Scientist: What surface of the target does the binder cover?

Colleague: A patch of strands, loops and a helical stretch on a VOC domain-containing protein from Actinomycetes. The binder is a nanobody. All structures and binding effects here are computed predictions, not experimental findings.

Scientist: The target sequence is: MSRFYHVCFVVPDLEAAMRDLSTAAAVEWREPMAASIGEWDYRIVFTAGGEPFIELIEAPPGGPWGDTDEPRFHHLGWWTSDIDAGTDRLAKAGFPQAFSGCPYGRPFAYHHIDSIGGHVELVGHGRQPSFIDAWNPGGDRMPAINEEAHPWNPSH

The starting nanobody, our first reference, is: QVQLVESGGGSVQAGGSLRLSCAASGSTDYLEMFGWFRQAPGKEREGVAALNPFEGTTYYADSVKGRFTVSLDNAKNTVYLQMNSLKPEDTALYYCAAAFLFTNRPFEEGYYQYWGQGTQVTVSA

Co-folded model of the target and the binder:
């Protein structure tokens, strides 16, 4: 059974959120990274110490994360064996895509889930080695949703 | 883990050319930026050229536009900096850098997580 590997909150003040979680629960953080996707600059950080990770994103409003002026739960994230198949599956199940990183060379997507007030994120499992190098060095590979029921088979 | 190894540095007279190479190894498939930086003695390190391997977009500092060309050979995971019409002010230690995440700020060092050890370029008058 696949499991989520991270929970993400969008926060207006990254350092304040990091500090508060460290105070509240001894959370340890990696070093924040500054980055861009499309026209949007943002900052991102993950917890140290292995899965499940807490992800914090600080970004201007109106971008991939919607309204970011107030702190909020944004998504639970899963690895997927096939980002295109996974996003198609979620859309067909009635969970509309809120954003896709795929046009920007980033194999992830957010699909809105009304009943939890947030999103499911799917991330292509090919990003795991780079994720581990950046955020969990020396860590183990993580399971992914298998979008195919069996080993790859062209007749599927 | 990503390792970057620069090569191709050396001495050349003004007006000459050099090609720097940066061989990338490790978890390279999803690197979203490559950059070339340089540091002259007593100066801050500065960005010179950068490349987004997904879009193929290239970026150049004004001081090198028209003289330098950055490129990528995906089959070899190698980034090149072709430097033509070299000037004495191009003398510096040249670093290859790579970022895990794309940036619209290609010449800001803080966006790059992986760095080589540098290769010296010396341009004599």
């Amino acid at each position: 059974m696949s499991r989520f590997y991270h929970v993400c909150f969008v926060v207006p003040d990254l350092e304040a959120a990091m500090r508060d979680l460290s105070t509240a629960a001894a959370v340890e953080w990696r070093e924040p990274m500054a980055a861009s996707i499309g026209e949007w600059d943002y900052r991102i950080v993950f917890t140290a110490g292995g899965e499940p990770f807490i992800e914090l994103i600080e970004a201007p409003p109106g971008g991939p994360w919607g309204d970011t002026d107030e702190p909020r739960f944004h998504h639970l994230g899963w690895w997927t064996s096939d980002i295109d198949a996974g996003t198609d599956r979620l859309a067909k199940a009635g969970f509309p895509q809120a954003f896709s990183g795929c046009p920007y060379g980033r194999p992830f997507a957010y699909h809105h889930i009304d009943s939890i007030g947030g999103h499911v994120e799917l991330v292509g499992h090919g990003r795991q080695p780079s994720f581990i190098d950046a955020w969990n060095p020396g860590g183990d590979r993580m399971p992914a949703i298998n979008e195919e029921a069996h080993p790859w088979n062209p007749s599927h | 883990q990503v390792q970057l190894v620069e090569s191709g540095g050396g001495s050349v007279q003004a007006g000459g050319s050099l090609r720097l190479s940066c061989a990338a190894s490790g978890s390279t498939d999803y690197l979203e930026m490559f950059g070339w930086f340089r540091q002259a003695p007593g100066k801050e390190r500065e960005g010179v050229a950068a490349l987004n391997p997904f879009e193929g977009t290239t970026y150049y500092a004004d001081s090198v536009k028209g003289r330098f060309t950055v490129s990528l050979d995906n089959a070899k995971n190698t980034v090149y900096l072709q430097m033509n019409s070299l000037k004495p002010e191009d003398t510096a230690l040249y670093y290859c850098a790579a970022a895990f995440l794309f940036t619209n700020r290609p010449f800001e060092e803080g966006y790059y997580q992986y760095w080589g050890q540098g290769t010296q370029v010396t341009v004599s008058a």

Numbering runs sequentially along each chain, without an antibody scheme. What do the binder substitutions Tyr30→Ala, Asn104→Gln and Gly110→Lys do?

Colleague: Together they are predicted to be deleterious. In the reference, Tyr30 in CDR1 rests against target Pro107, Gly126 and Arg127. In CDR3, Asn104 hydrogen-bonds to target Ser36 and Gly38, while Gly110 makes no lasting contact. The candidate cannot be placed reliably, so its contacts are unknown.

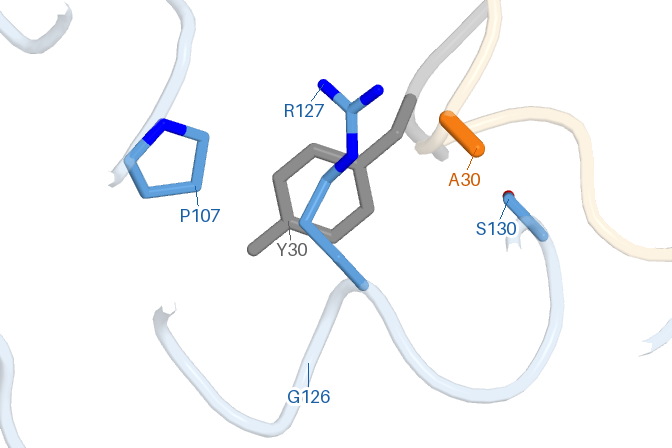
Tyr30→Ala is overlaid on the reference pose, with the old side chain gray, the new one orange, and target Pro107, Gly126 and Arg127 blue. Here and below, any dashes link polar atoms that lie close in one sampled model; some don't hold up in repeat predictions, and the text doesn't count them.

Scientist: And Asn104→Gln and Gly110→Lys with Tyr111→Leu?

Colleague: Predicted binding is far weaker, with no dependable pose. Besides altering binder Asn104, this replaces the CDR3 ring covering target strand residues Ala34 and Ala35.

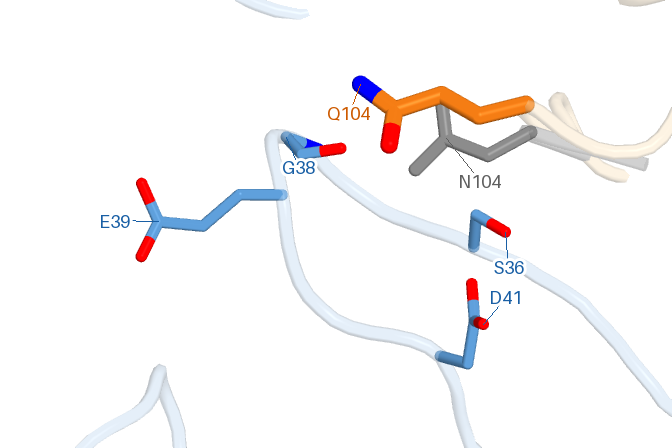
Asn104→Gln is overlaid on the reference pose near target Ser36 and Gly38.

Scientist: What about just Tyr30→Ala and Asn104→Gln?

Colleague: That pair is predicted to destabilize the complex greatly, leaving its geometry uncertain. The loss therefore does not require lysine at binder position 110.

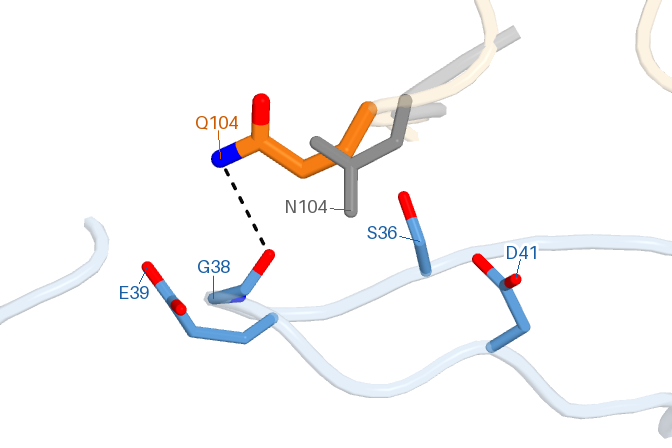
Asn104→Gln is shown with target Ser36, Gly38 and Glu39.

Scientist: Suppose Phe100→Leu accompanies Asn104→Gln and Gly110→Lys?

Colleague: The predicted effect is strongly negative. Phe100 in CDR3 lies against target Ser130, Phe131 and Ala134, but where the leucine would sit is unresolved.

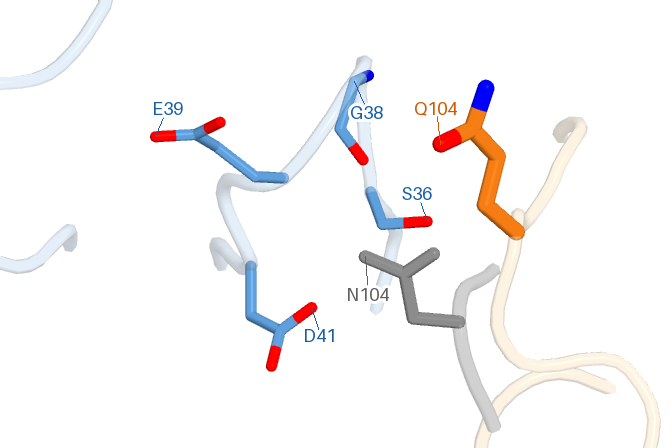
Asn104→Gln appears beside target Ser36, Gly38 and Asp41.

Scientist: And Asn104→Gln with only Tyr111→Leu?

Colleague: Predicted binding is much weaker, again without a reliable placement. Every candidate so far shares Asn104→Gln. Glutamine's extra methylene may misalign the amide that bonds to the backbone of target Gly38, though no candidate isolates that substitution.

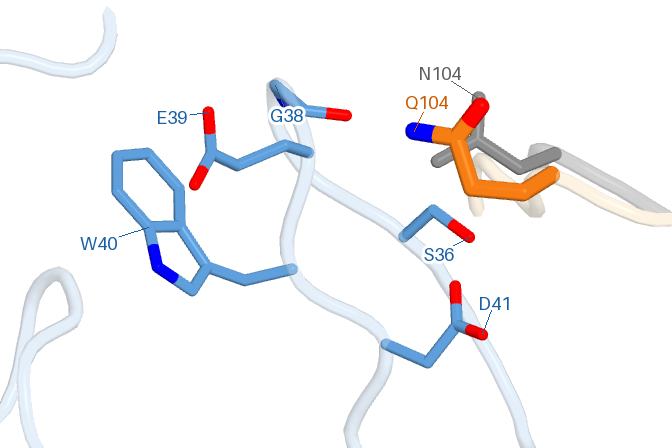
Asn104→Gln is overlaid on the reference pose near target Gly38, Glu39 and Trp40.

Scientist: How do Tyr30→Ala, Phe34→Tyr and Gly110→Lys fare?

Colleague: The modelled interface improves, and this becomes the reference. Lys110 gains contact with target Ala34, which glycine lacks a side chain to reach. Ala30 only grazes target Arg127 and Ser130, and binder Phe54 leaves target Tyr104. Neither ring at CDR1 position 34 steadily touches the target. The lysine may offset the lost packing, but credit belongs to the set.

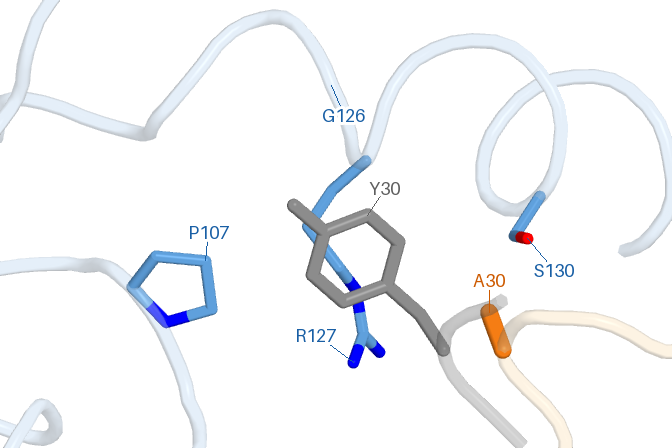
Tyr30→Ala is shown with target Pro107, Arg127 and Ser130.

Scientist: What happens with Phe54→Asn, Leu101→Pro and Phe102→Leu?

Colleague: They are predicted to be highly deleterious, with no trustworthy pose. Phe54 in CDR2 is already disengaged, but in CDR3, Leu101 touches target Ala35 and Phe102 pairs backbones with target Ser36. Proline could distort that pairing by constraining the loop.

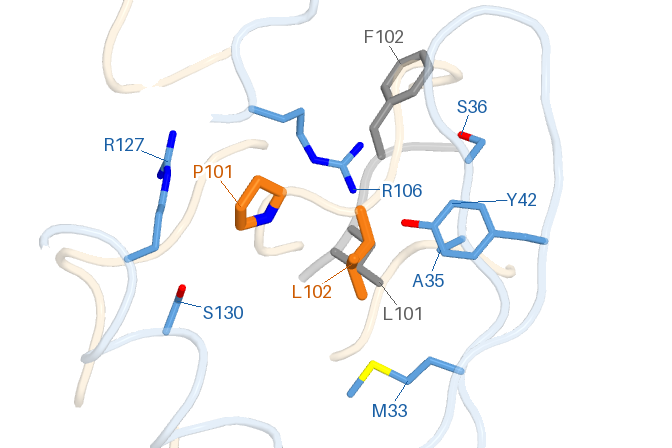
Phe102→Leu and Leu101→Pro appear with target Ala35 and Ser36.

Scientist: And Ser27→Asn, Phe100→Val and Tyr111→Trp?

Colleague: Predicted binding falls sharply. In the reference, CDR1's Ser27 meets target Asp133, Phe100 meets target Ser130 and Ala134, and Tyr111 covers the strand alanines. Valine may be too short or tryptophan too bulky, but no reliable pose shows which.

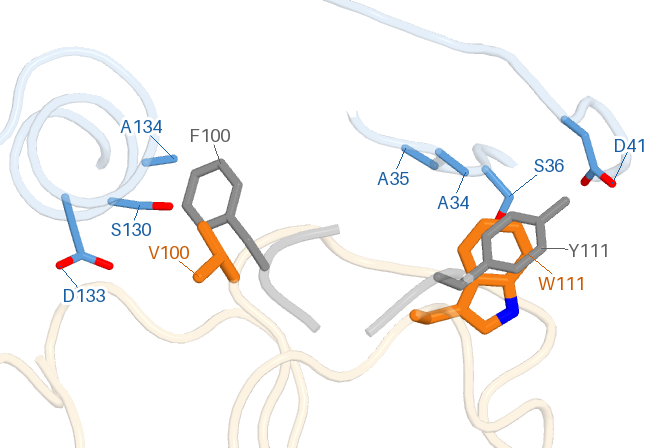
Tyr111→Trp and Phe100→Val appear with target Ala34, Ala35 and Ala134.

Scientist: What of Glu32→Tyr, Phe54→Glu and Tyr114→Asn?

Colleague: The modelled interface deteriorates severely. Glu32 in CDR1 forms salt bridges with target Arg106 and Arg127, whereas tyrosine merely leans on Arg127. Glu54 picks up a bridge to that arginine as the binder shifts, but CDR3 position 114 and framework Gln1 both lose hydrogen bonds to target Asp133. New contacts elsewhere apparently cannot compensate.

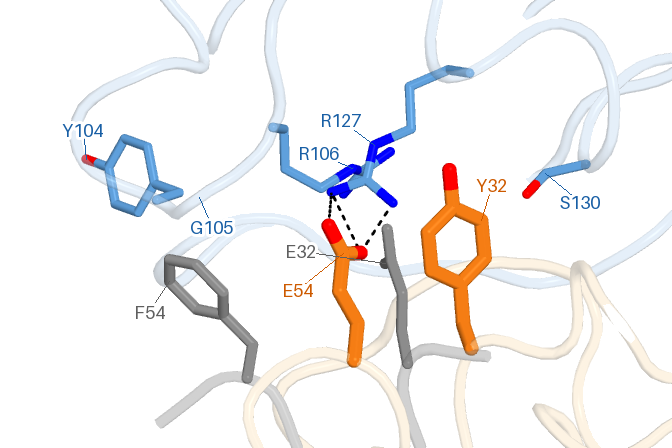
Glu32→Tyr and Phe54→Glu appear with target Arg106 and Arg127.

Scientist: How about Ser27→Asn, Phe100→Pro and Tyr114→Phe?

Colleague: The predicted effect is negative. Asn27 gains a hydrogen bond to the backbone of target Pro129, but Pro100 exchanges the target helix for Met33. Phe114 lacks the hydroxyl that bonds to target Asp133. Those losses plausibly outweigh the gain.

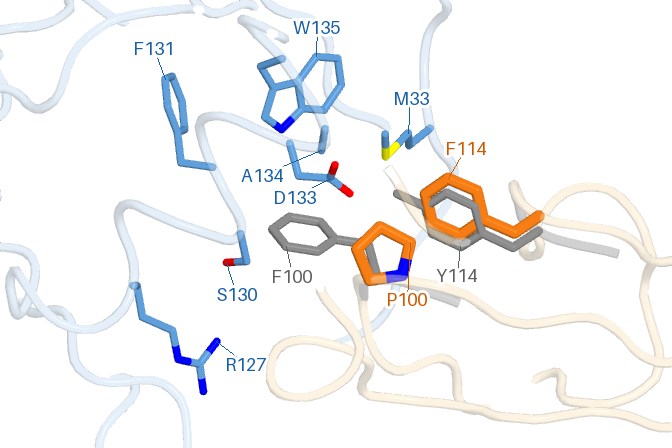
Phe100→Pro and Tyr114→Phe appear with target Met33 and Asp133.

Scientist: And Phe54→Lys, Phe102→Tyr and Thr103→Ser?

Colleague: They are predicted to destabilize the complex. Tyr102 retains the backbone bond to target Ser36 but loses the packing there. Lys54 remains unengaged, and CDR3's Ser103, like threonine, only brushes that same serine. Indirect losses may matter: Gln1 releases target Asp133, and Glu32 loses its bridge to target Arg106.

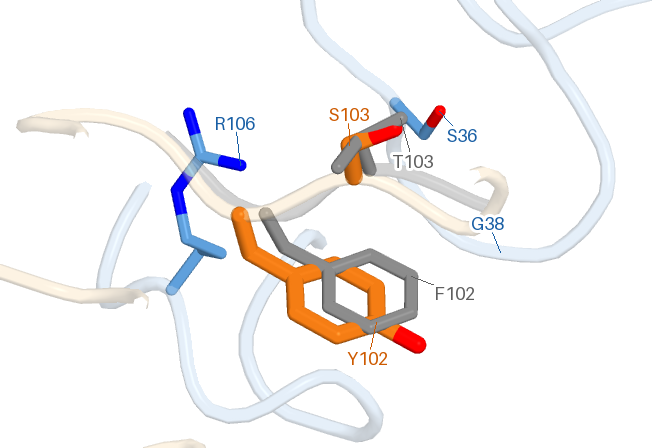
Phe102→Tyr and Thr103→Ser appear with target Ser36 and Arg106.

Scientist: What about Phe100→Leu, Arg105→Lys and Tyr111→Leu?

Colleague: Predicted binding is far stronger, making this the reference. Leu100 hydrogen-bonds through its backbone to target Ser130 and nestles against Asp133 and Ala134. Lys105 in CDR3 keeps arginine's salt bridge to target Asp41 and adds a hydrogen bond to the backbone of Glu39. Leu111 covers target Ser36 as well as both alanines.

The binder shifts, bringing its Asp29 and Ala30 onto target Pro129. It gives up Glu32's bridge to target Arg106, Leu101's contact with target Ala35 and Phe102's backbone bond to target Ser36. Smaller side chains may allow a better overall seating, though their contributions cannot be separated.

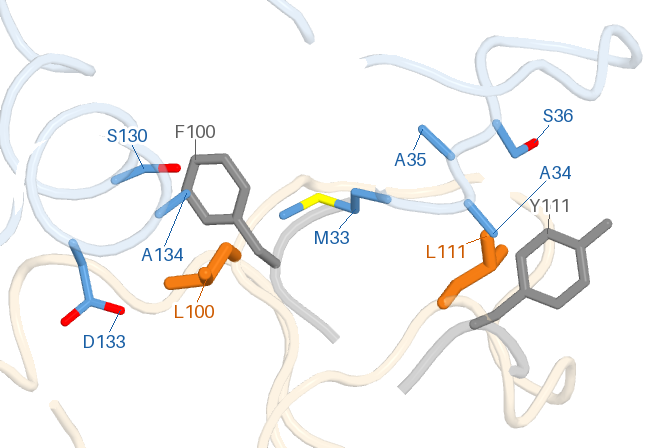
Phe100→Leu and Tyr111→Leu appear with target Ala34, Ala35, Ser130 and Ala134.

Scientist: And Leu100→Tyr, Leu101→Ile and Leu111→His?

Colleague: The predicted effect is strongly negative, and the pose is unresolved. Larger, more polar rings may fit poorly where the leucines meet the target's alanines. Isoleucine could also disturb Leu101's present contact with target Arg106.

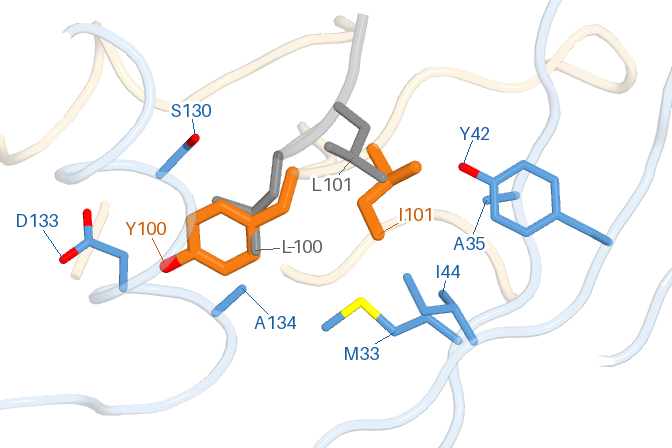
Leu100→Tyr and Leu101→Ile appear with target Met33, Ser130 and Ala134.

Scientist: What do Phe102→Glu, Asn104→Met and Glu108→His do?

Colleague: Predicted binding is weaker. Phe102 lies along target Tyr104, Gly105 and Arg106, which glutamate only skims. Binder Met104 makes fuller contact with target Tyr104, and His108 in CDR3 removes a negative charge near target Asp41. Both look helpful, so losing the aromatic packing probably dominates.

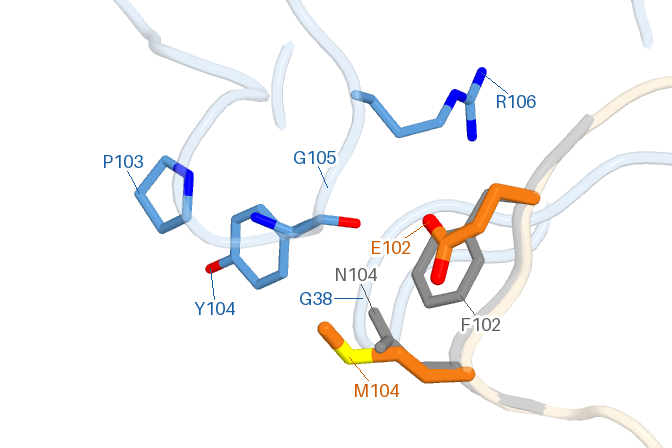
Phe102→Glu and Asn104→Met appear with target Tyr104, Gly105 and Arg106.

Scientist: How do Leu100→Val, Phe102→Trp and Asn104→Leu fare?

Colleague: They are predicted to destabilize the complex severely. Without a dependable pose, I can only infer that valine falls short of the target helix, tryptophan crowds the loop, or leucine suits the exposed backbone less than asparagine does.

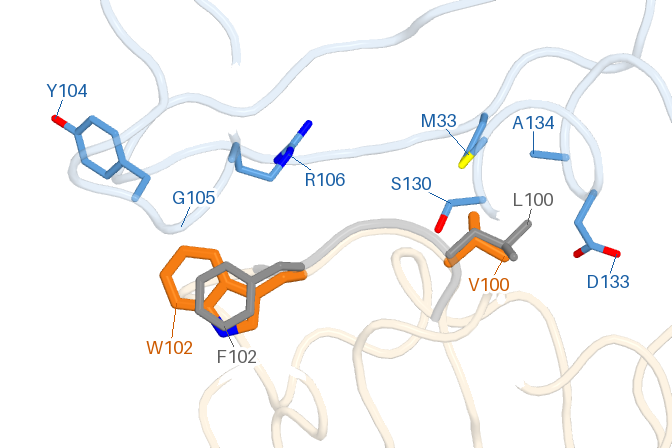
Phe102→Trp and Leu100→Val appear with target Tyr104, Arg106 and Ala134.

Scientist: And Glu32→Leu with Leu101→Lys?

Colleague: That candidate is predicted to be very deleterious and cannot be positioned reliably. It removes the acid paired with target Arg127 and puts a positive charge where Leu101 meets target Arg106. Both plausibly clash with the needs of this basic patch.

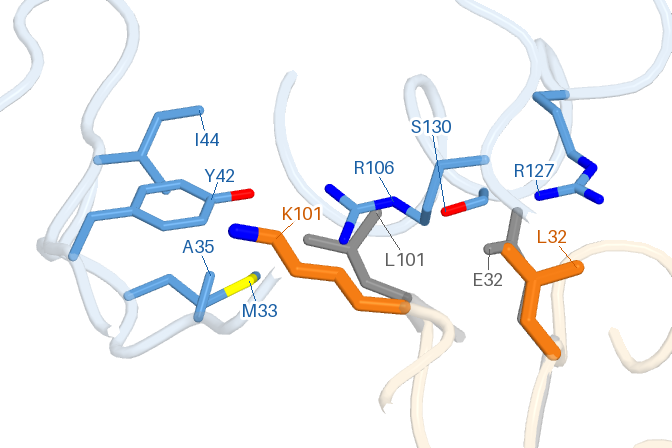
Glu32→Leu and Leu101→Lys are overlaid on the reference pose near target Arg106 and Arg127.

Scientist: What about Met33→Leu and Glu55→Asp?

Colleague: The pair is predicted to be beneficial and is kept. Neither binder position, in CDR1 and CDR2 respectively, holds a target contact before or after, so contacts do not explain the gain.

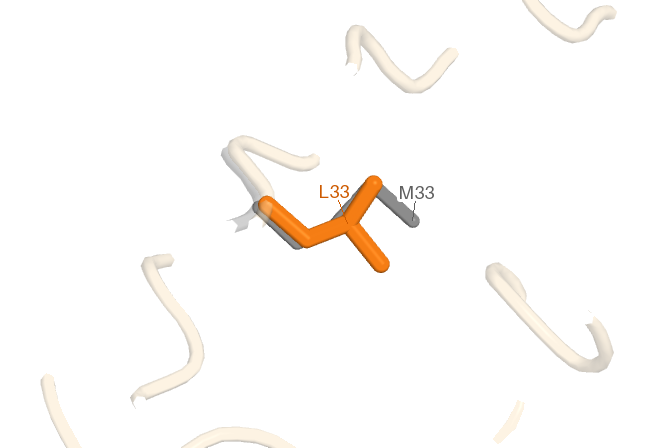
Met33→Leu is shown with no target residue close enough to draw.

Scientist: Which design is best overall?

Colleague: This one, with a confidently modelled interface and far stronger predicted binding than the start. It carries Tyr30→Ala, Met33→Leu, Phe34→Tyr, Glu55→Asp, Phe100→Leu, Arg105→Lys, Gly110→Lys and Tyr111→Leu.

Its sequence is: QVQLVESGGGSVQAGGSLRLSCAASGSTDALELYGWFRQAPGKEREGVAALNPFDGTTYYADSVKGRFTVSLDNAKNTVYLQMNSLKPEDTALYYCAAALLFTNKPFEEKLYQYWGQGTQVTVSA

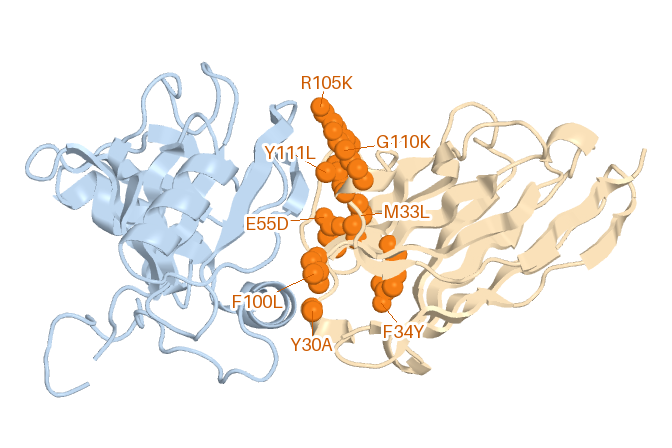
The whole final complex shows the target in pale blue and the binder in pale orange, with side chains that differ from the start as orange spheres.

Scientist: So what does this target want from a binder?

Colleague: The predictions favor medium-sized hydrophobic side chains over its alanines: binder Leu100 on the helix and Leu111 on the strand. Along the target loop around Arg106, they favor nonpolar Leu101 and aromatic Phe102.

Polar partners surround that packing. Binder Glu32 and Asp29 pair with target Arg127 and Arg141, Lys105 with target Asp41, and Asn104 with the backbone of target Gly38. Binder Gln1, Ser27 and Tyr114 all hydrogen-bond to target Asp133.

The predictions disfavor candidates with glutamine at binder position 104, valine, proline or tyrosine at 100, proline or lysine at 101, or replacements for Glu32, Phe102 or Tyr114. Because the substitutions come in groups, each preference remains an inference.